# Designing a minibinder for a Sphingomonadaceae transcription elongation factor

Target sequence: MTLHFIGAAVPPIQLVETEADMISDLAWAARDRYPDVCQLLLDEVGRAHLCAAADLPVDVVSMGCDVTYRDARDGARRDVRLVYPSHADVALGRISLLTPIGAALIGMRAGTSILWPDRDGHLRDIIVDEVMPGRAA

Starting binder: MSEEDAEEFLAGYIYTGRQAGKSLEELVAALEAIVAGDPSKRAFFRSVYDIDPAEALRAAREYLRRNQ

The predicted pose of the binder on its target:
Amino acid sequence: MTLHFIGAAVPPIQLVETEADMISDLAWAARDRYPDVCQLLLDEVGRAHLCAAADLPVDVVSMGCDVTYRDARDGARRDVRLVYPSHADVALGRISLLTPIGAALIGMRAGTSILWPDRDGHLRDIIVDEVMPGRAA
Amino acid sequence: MSEEDAEEFLAGYIYTGRQAGKSLEELVAALEAIVAGDPSKRAFFRSVYDIDPAEALRAAREYLRRNQ
Repeated sequence: MTLHFIGAAVPPIQLVETEADMISDLAWAARDRYPDVCQLLLDEVGRAHLCAAADLPVDVVSMGCDVTYRDARDGARRDVRLVYPSHADVALGRISLLTPIGAALIGMRAGTSILWPDRDGHLRDIIVDEVMPGRAA
Repeated sequence: MSEEDAEEFLAGYIYTGRQAGKSLEELVAALEAIVAGDPSKRAFFRSVYDIDPAEALRAAREYLRRNQ
């Protein structure tokens, strides 16, 4: 059985309301083809605290942000930009929301971590070190 | 088990690539570059996609062969 619930102690993420709508539409449309990532993403959006763009803290990951994260499995710090699929290019560090790491990062705050299931259902510890908010994408 | 992982990876990778205007051949070539690249590029790919780059390449090549 694939885990679709992330540990009980994890607080809800915060999302810009219009982005939450777009993310829900994307994940819903793709869920039959990409069930694991899309289901995790829908679960996160469904429990998120929504706000207007002007009210989102600058250190919370939103679409288009530059993010420095660490994956505890290898400890390396990585700089990426979180984007919608049409702008993705992993060679340039632009990662799609519809990837395991992209779905884990959305709505996280700098200085926090989340336990995110790997493909075997074991939890990966993903730590966000920095968020550089982007201009509107 | 790894077959299911490869199928979901591939579905997402191809979907994303088509949205970005990439051909299937371009997507396979990008994986070839990652597999041939330095260890840090391979580790980054594994972090993002949660699949070994060599496995990703094998799945993508098989898909290309089936769809020619």

Every structure and binding outcome here is a computational prediction, not a measurement.

## Helices 1 and 3

Q: What happens when the binder's Glu8 goes to Asn, Ala20 to Ile, Phe44 to Tyr and Val48 to Ile? On helix 1, Glu8 forms a salt bridge with target Arg119 and Ala20 grazes target Pro85. On helix 3, Phe44 rests against target Val80 and Val90, and Val48 against target Ile95 and Ile101.

A: Predicted binding is greatly reduced. No reliable complex emerges, and no single mutation can be blamed. The starting sequence remains the working design, the base for each mutant unless one improves on it.

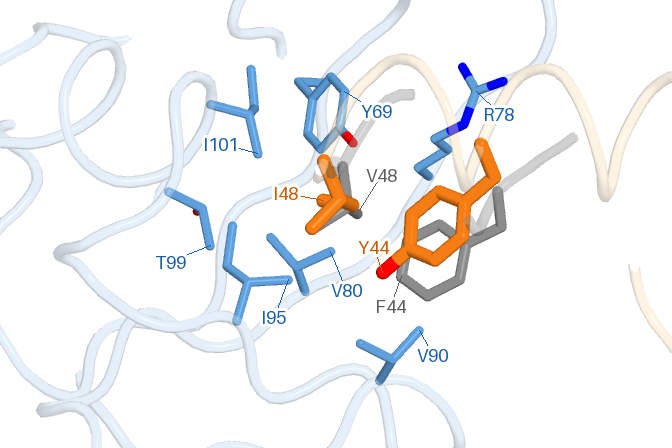
Binder Val48 to Ile and Phe44 to Tyr, with old side chains gray, new ones orange, and target residues, including Val90 and Ile101, blue. These views use one predicted model apiece and draw its polar contacts as dashes; the text goes by what most predictions agree on, which may be fewer bonds.

Q: How about Ala11 to Asp with Ser47 to Phe? Binder Ala11 brushes target Arg33, while binder Ser47 hydrogen-bonds to target Tyr69 and Asp71.

A: This pair is expected to reduce affinity sharply. Asp11 meets target Arg33, and Phe47 lies against target Tyr69, Ile101, Arg124 and Ile126. A phenyl ring cannot replace serine's hydrogen bonds, which may matter more than the added packing.

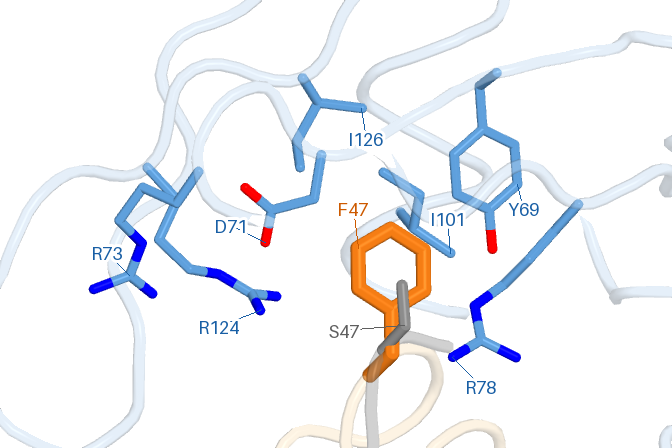
Binder Ser47 to Phe, among target Tyr69, Asp71, Ile101 and Arg124.

Q: What if helix 3 takes Pro39 to Glu, Ala43 to Asp, Phe44 to Leu and Ser47 to Asp? Pro39 has no lasting target contact, Ala43 skims target Asp74, Phe44 leans on target Val80 and Val90, and Ser47 bonds to target Tyr69 and Asp71.

A: Predicted binding is reduced. Leu44 keeps similar packing and Asp47 forms salt bridges with target Arg78 and Arg124, but Asp43 sits near target Asp74. Repulsion between these acids could be part of the cost.

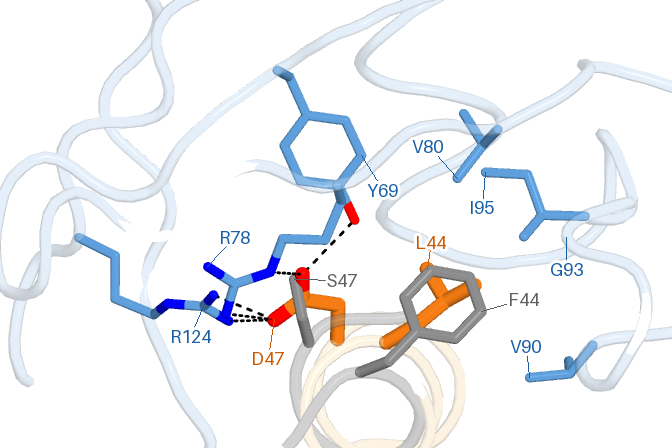
Binder Phe44 to Leu and Ser47 to Asp, with target Tyr69, Arg78, Val90 and Arg124.

Q: What comes of Glu8 to Lys together with the loop mutations Lys22 to Arg, Asp50 to Glu and Ile51 to Val? Glu8 pairs with target Arg119, while Asp50 pairs with target Arg73 and hydrogen-bonds to target Arg119. Lys22 and Ile51 touch the target only lightly.

A: Predicted binding is much reduced, with no dependable placement of the binder. Reversing the charge at position 8 and lengthening the acid at 50 might both disturb the hold on target Arg119.

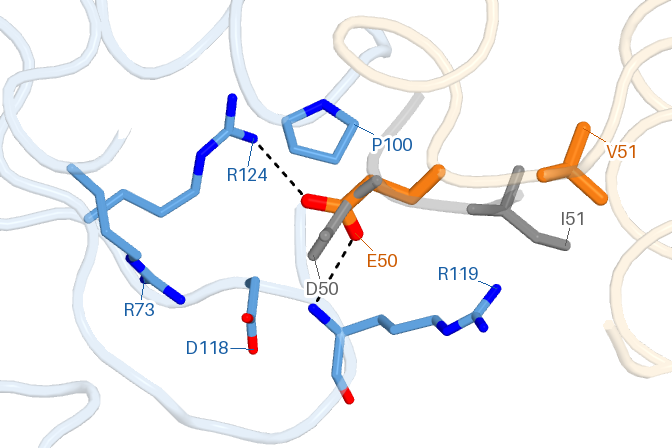
Binder Asp50 to Glu and Ile51 to Val, near target Arg73, Pro100 and Arg119.

Q: How does the binder respond to Gly12 to Leu and Ser47 to Thr? Gly12, on helix 1, just reaches target Tyr34, and Ser47 bonds to target Tyr69 and Asp71.

A: A large reduction in affinity is expected, and the bound arrangement is uncertain. Threonine keeps a hydroxyl, but both mutations add bulk where there may be little room.

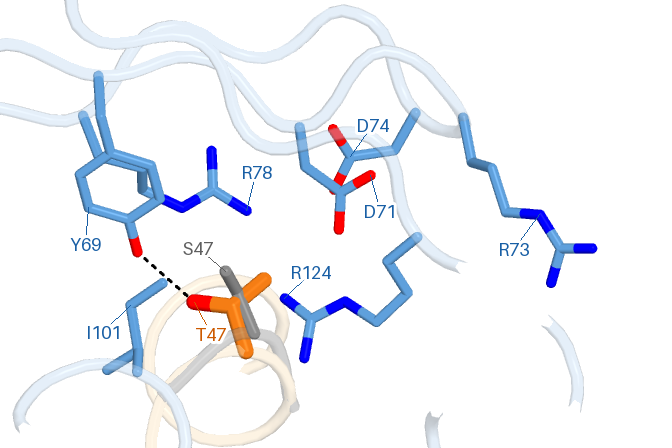
Binder Ser47 to Thr, beside target Tyr69 and Asp71.

Q: What about Phe9 to Glu, Tyr15 to Ile, Ala43 to Gln and Phe44 to Tyr? Phe9 and Ala43 make glancing contacts. Tyr15 lies against target Tyr34, Pro85 and Leu98, and Phe44 against target Arg78, Val80 and Val90.

A: This mutant's predicted binding is strongly reduced. Glu9 contacts target Arg119 and Tyr44 hydrogen-bonds to the backbone of target Val90, but Ile15 no longer reaches target Pro85 or Leu98. Losing aromatic rings from helix 1 may outweigh the gains.

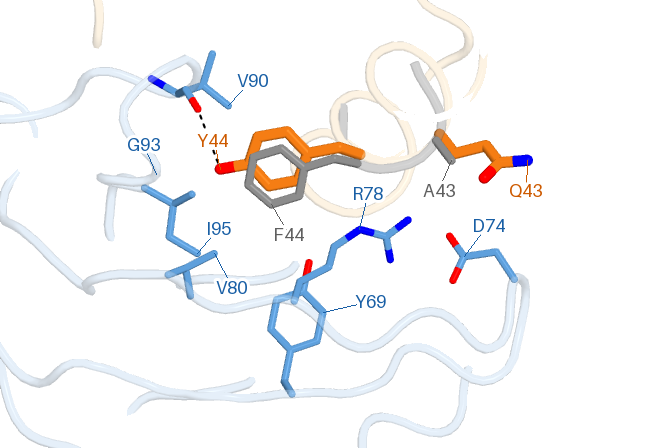
Binder Phe44 to Tyr and Ala43 to Gln, with target Asp74, Arg78 and Val90.

Q: What do Arg42 to Gln and Ser47 to Asp do? Arg42, on helix 3, has no regular partner on the target, whereas Ser47 bonds to target Tyr69 and Asp71.

A: They are expected to reduce affinity greatly, and no trustworthy complex is found. An acid near target Asp71 may be unwelcome, consistent with the earlier Asp47 mutant, though neither tests it alone.

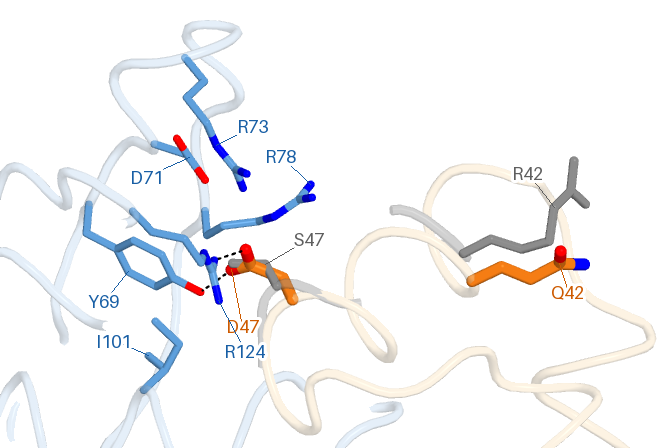
Binder Ser47 to Asp and Arg42 to Gln, with target Tyr69, Asp71 and Arg78.

Q: Suppose Arg18 goes to Ser, Lys22 to Leu, Phe44 to Ala and Tyr49 to Phe? Arg18 makes no steady contact and Lys22 grazes target Asp89. Phe44 and Tyr49 both press on target Val90 from helix 3.

A: Predicted binding is severely reduced, leaving the binder without a clear position. Removing the ring at 44 plausibly uncovers a hydrophobic patch, although the other mutations may contribute.

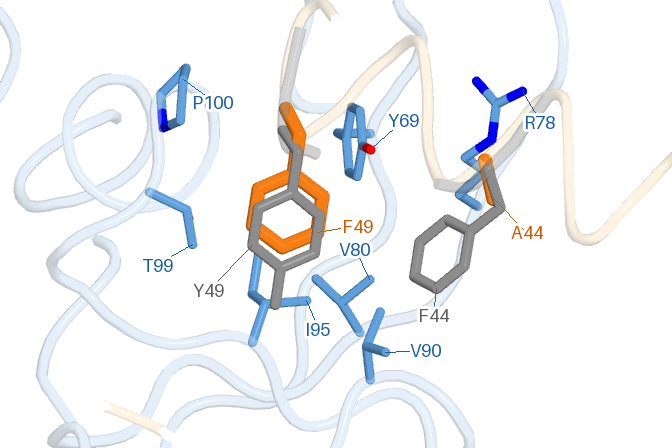
Binder Tyr49 to Phe and Phe44 to Ala, overlaid on the working design's pose near target Val80, Val90 and Thr99.

## Around target Arg119, Tyr34 and Pro85

Q: What is the effect of Asp5 to Val and Glu8 to Arg? Binder Asp5 touches target Arg119 and sits near target Asp120. Binder Glu8 pairs with that arginine and hydrogen-bonds to the backbone of target Asp36 and Val37.

A: The mutations are expected to reduce affinity. Val5 still touches target Arg119, and Arg8 forms a salt bridge with target Asp36 but loses glutamate's other interactions. The new charge pair seems a poor trade for that network.

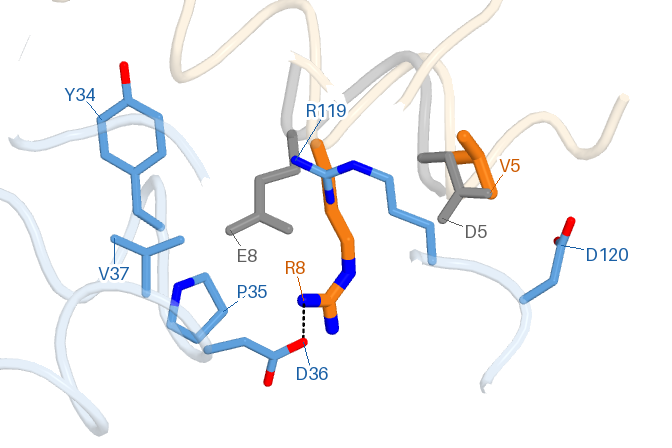
Binder Glu8 to Arg and Asp5 to Val, near target Asp36, Arg119 and Asp120.

Q: How do Thr16 to Arg, Ala43 to Glu, Arg46 to Gln and Tyr49 to Trp fare? Thr16 rests on target Pro85, and Tyr49 on target Val90 and Thr99. Ala43 and Arg46 only skim the target.

A: Predicted binding is heavily reduced. Without a credible complex the cause is unclear, but the larger side chains at 16 and 49 may crowd the interface.

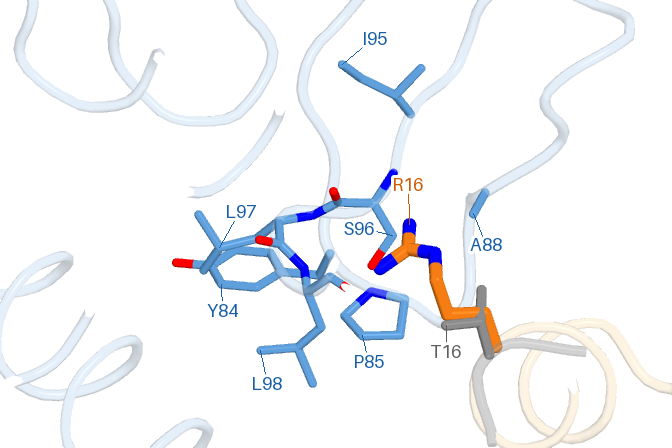
Binder Thr16 to Arg, overlaid on the working design's pose beside target Pro85, Ser96 and Leu98.

Q: What follows from Met1 to Leu, Phe9 to Met, Val48 to Ala and Asp50 to Ala? Met1 and Phe9 make little or no target contact. Val48 nestles among target Ile95, Thr99 and Ile101, and Asp50 engages target Arg73, Pro100, Asp118 and Arg119.

A: Expected affinity is far lower, and no convincing binding mode appears. Trimming two well-connected side chains to methyl groups probably sacrifices both packing and polar interactions.

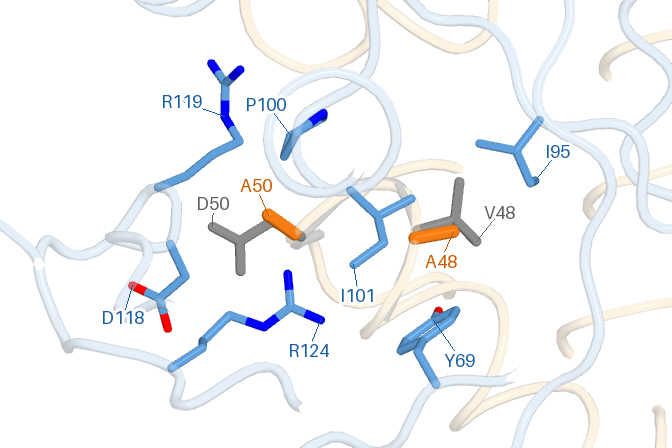
Binder Asp50 to Ala and Val48 to Ala, with target Ile95, Pro100, Ile101 and Arg119.

Q: And Glu8 to Tyr with Val48 to Ile? Glu8 links target Arg119 to the backbone around target Asp36. Val48 sits against target Ile101, and their backbones share a hydrogen bond.

A: Predicted binding is greatly reduced, with the complex left unresolved. Tyrosine removes a charge, and isoleucine's extra carbon might push the paired backbones apart, but the effects cannot be separated.

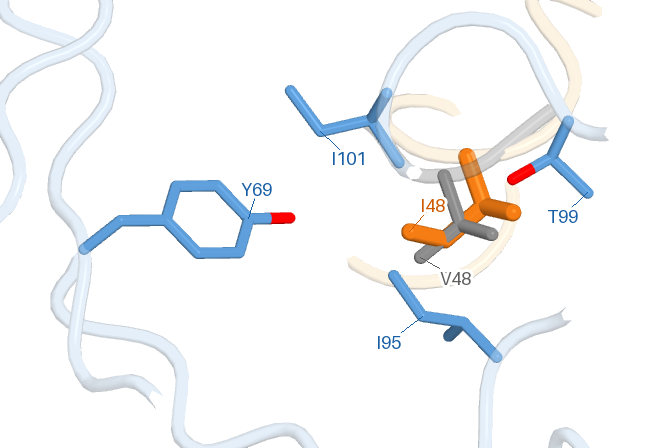
Binder Val48 to Ile, among target Tyr69, Ile95, Thr99 and Ile101.

Q: What if Glu8 goes to Asn and Tyr15 to Asp? Both binder residues touch target Tyr34, and Tyr15 also covers target Pro85 and Leu98.

A: This combination is expected to reduce affinity steeply. Asn8 merely brushes target Arg33, and Asp15 has no persistent contact. The shorter side chains appear unable to reach the old partners.

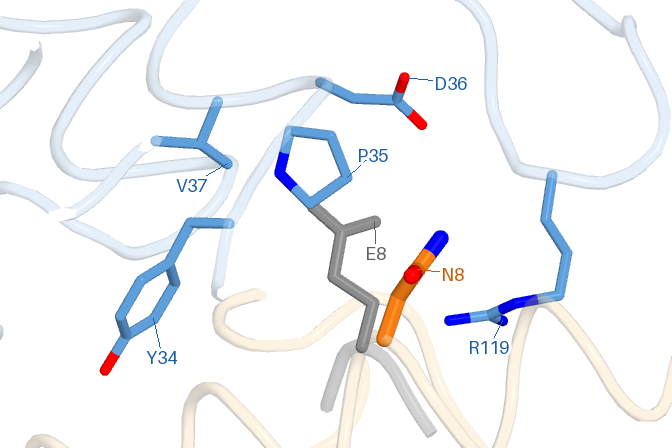
Binder Glu8 to Asn, near target Tyr34, Asp36 and Arg119.

Q: Where do Glu8 to Gln, Ala11 to Val, Tyr15 to Asp and Ala20 to Lys lead? Glu8 and Tyr15 share target Tyr34, while Ala11 grazes target Arg33 and Ala20 grazes target Ala88.

A: Predicted binding is reduced. Gln8 touches target Pro35, Val11 meets target Arg33, Asp15 forms a salt bridge with that arginine, and Lys20 bonds to the backbone of target Ala88. These gains apparently fail to offset the losses, including helix 1's packing against target Pro85.

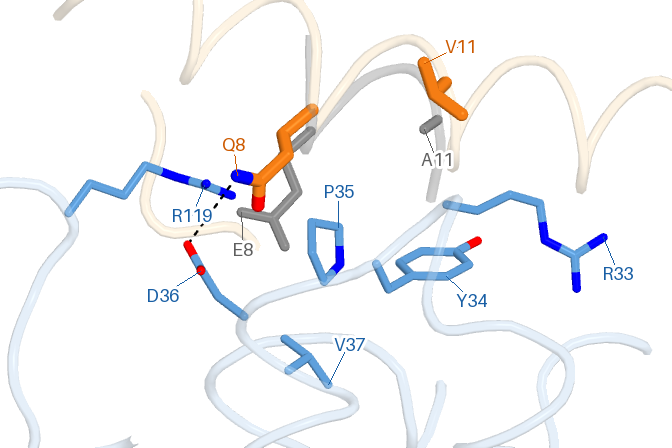
Binder Glu8 to Gln and Ala11 to Val, with target Arg33, Tyr34 and Pro35.

Q: What about Glu4 to Arg, Thr16 to Ile, Arg18 to Glu and Asn67 to His? Of these binder residues, only Thr16 has a steady contact, with target Pro85.

A: Predicted binding is improved, and all four mutations enter the working design. Ile16 reaches target Ser96 and Leu98 as well as Pro85, and Glu18 forms a salt bridge with target Arg33. Binder Arg4 and His67 make no lasting contact, so added hydrophobic packing and complementary charge are the likely reasons, though neither is isolated.

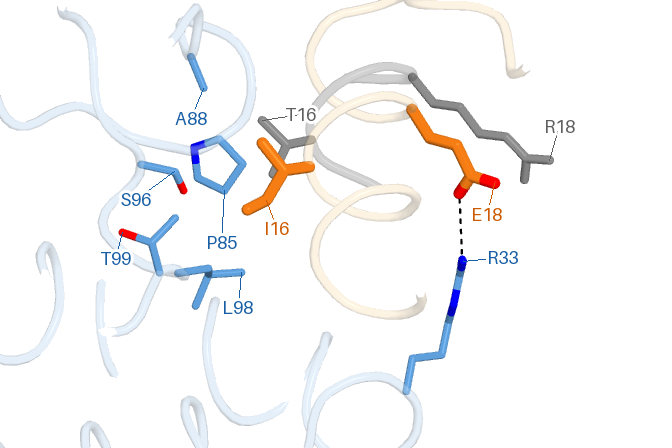
Binder Thr16 to Ile and Arg18 to Glu, with target Arg33, Pro85, Ser96 and Leu98.

## The patch at target Val90

Q: What happens with Ile34 to Phe and Phe44 to Tyr? Binder Ile34, on helix 2, just reaches target Val90, and binder Phe44 lies on target Arg78, Val80, Val90 and Gly93.

A: The pair is expected to enhance affinity, and both join the working design. Phe34 covers target Val90 and Ala91, while Tyr44 adds a hydrogen bond to the backbone of target Val90. Together they may grip this loop more fully. Tyr44 also appeared in two poorly performing mutants, so it does not guarantee a gain.

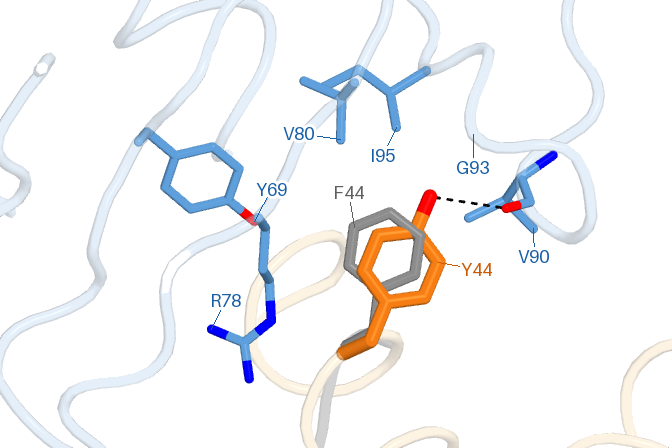
Binder Phe44 to Tyr, beside target Arg78, Val80 and Val90.

## The charged rim

Q: What do Asp5 to Ala and Ile51 to Val change? Binder Asp5 rests on target Arg119 near target Asp120, and binder Ile51 brushes the same arginine.

A: Predicted binding is essentially unchanged, so the working design keeps Asp5 and Ile51. Ala5 and Val51 touch target Arg119 much as before, suggesting that neither original side chain is critical.

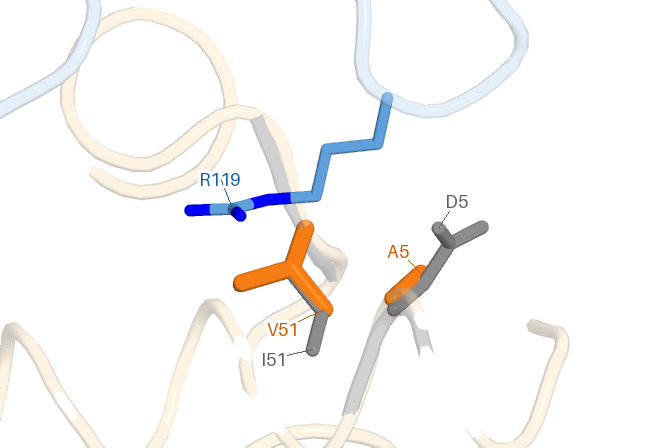
Binder Asp5 to Ala and Ile51 to Val, around target Arg119.

Q: How about Met1 to Ile, Phe9 to Thr, Glu18 to Leu and Arg46 to Pro? Met1 and Phe9 skim target Arg119, Glu18 pairs with target Arg33, and Arg46 sits near the similarly charged target Arg73.

A: Predicted binding is sharply reduced, and the binder cannot be placed reliably. Leucine cannot keep the salt bridge, and proline, which lacks a backbone NH, may distort helix 3.

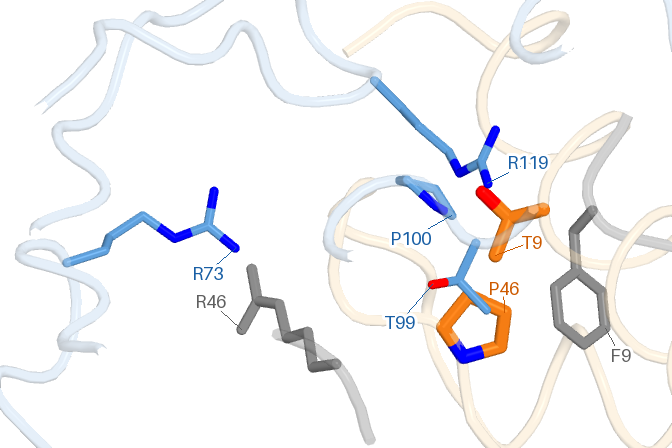
Binder Arg46 to Pro and Phe9 to Thr, overlaid on the working design's pose near target Arg73 and Arg119.

Q: What results from Asp5 to Ala with Glu8 to Asp? Asp5 touches target Arg119, and Glu8 lies against target Tyr34 and Asp36.

A: This mutant is expected to reduce affinity greatly. Ala5 keeps its contact, while Asp8 stops packing against target Asp36 yet stays near its negative charge. Binder Ile16, Phe34 and Asp50 also lose contacts. Since Ala5 was tolerated alongside Val51, the shorter acid at position 8 is the likelier cause.

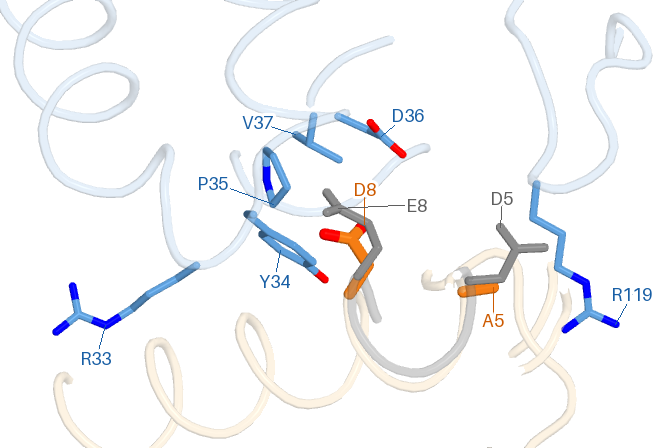
Binder Glu8 to Asp and Asp5 to Ala, with target Tyr34, Asp36 and Arg119.

## The whole interface

The best design carries Glu4 to Arg, Thr16 to Ile, Arg18 to Glu, Ile34 to Phe, Phe44 to Tyr and Asn67 to His. Its predicted binding is greatly improved over the start, and its interface is modelled with confidence.

Final binder: MSERDAEEFLAGYIYIGEQAGKSLEELVAALEAFVAGDPSKRAYFRSVYDIDPAEALRAAREYLRRHQ

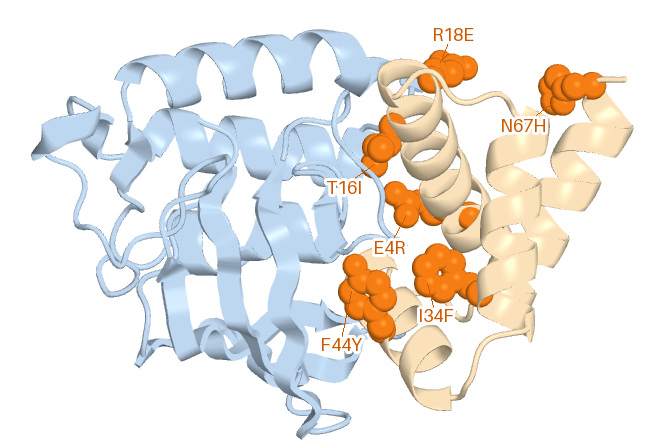
The final complex, with the target pale blue, the binder pale orange and side chains that differ from the start as orange spheres.

The predictions favor a binder that covers two hydrophobic patches. Binder Tyr15 and Ile16 supply an aromatic ring and a branched nonpolar side chain around target Pro85 and Leu98. Binder Phe34, Tyr44, Val48 and Tyr49 gather around target Val90, with a hydroxyl at 44 to bond to its backbone.

Among the binder's polar positions, the predictions favor glutamate at 8, an acid at 18 facing target Arg33, a small serine at 47 for target Tyr69 and Asp71, and aspartate at 50 against the backbone of target Arg119. Binder positions 5 and 51 look more forgiving.

Because mutations come in groups, lessons about single positions remain inferences. On the binder, the predictions argue against replacing Glu8, even with aspartate, removing the rings at 15 or 44, adding bulk at 12 or 47, resizing Val48 or Asp50, and putting proline at 46. They also warn against giving up well-fitted packing or hydrogen bonds just to gain a salt bridge.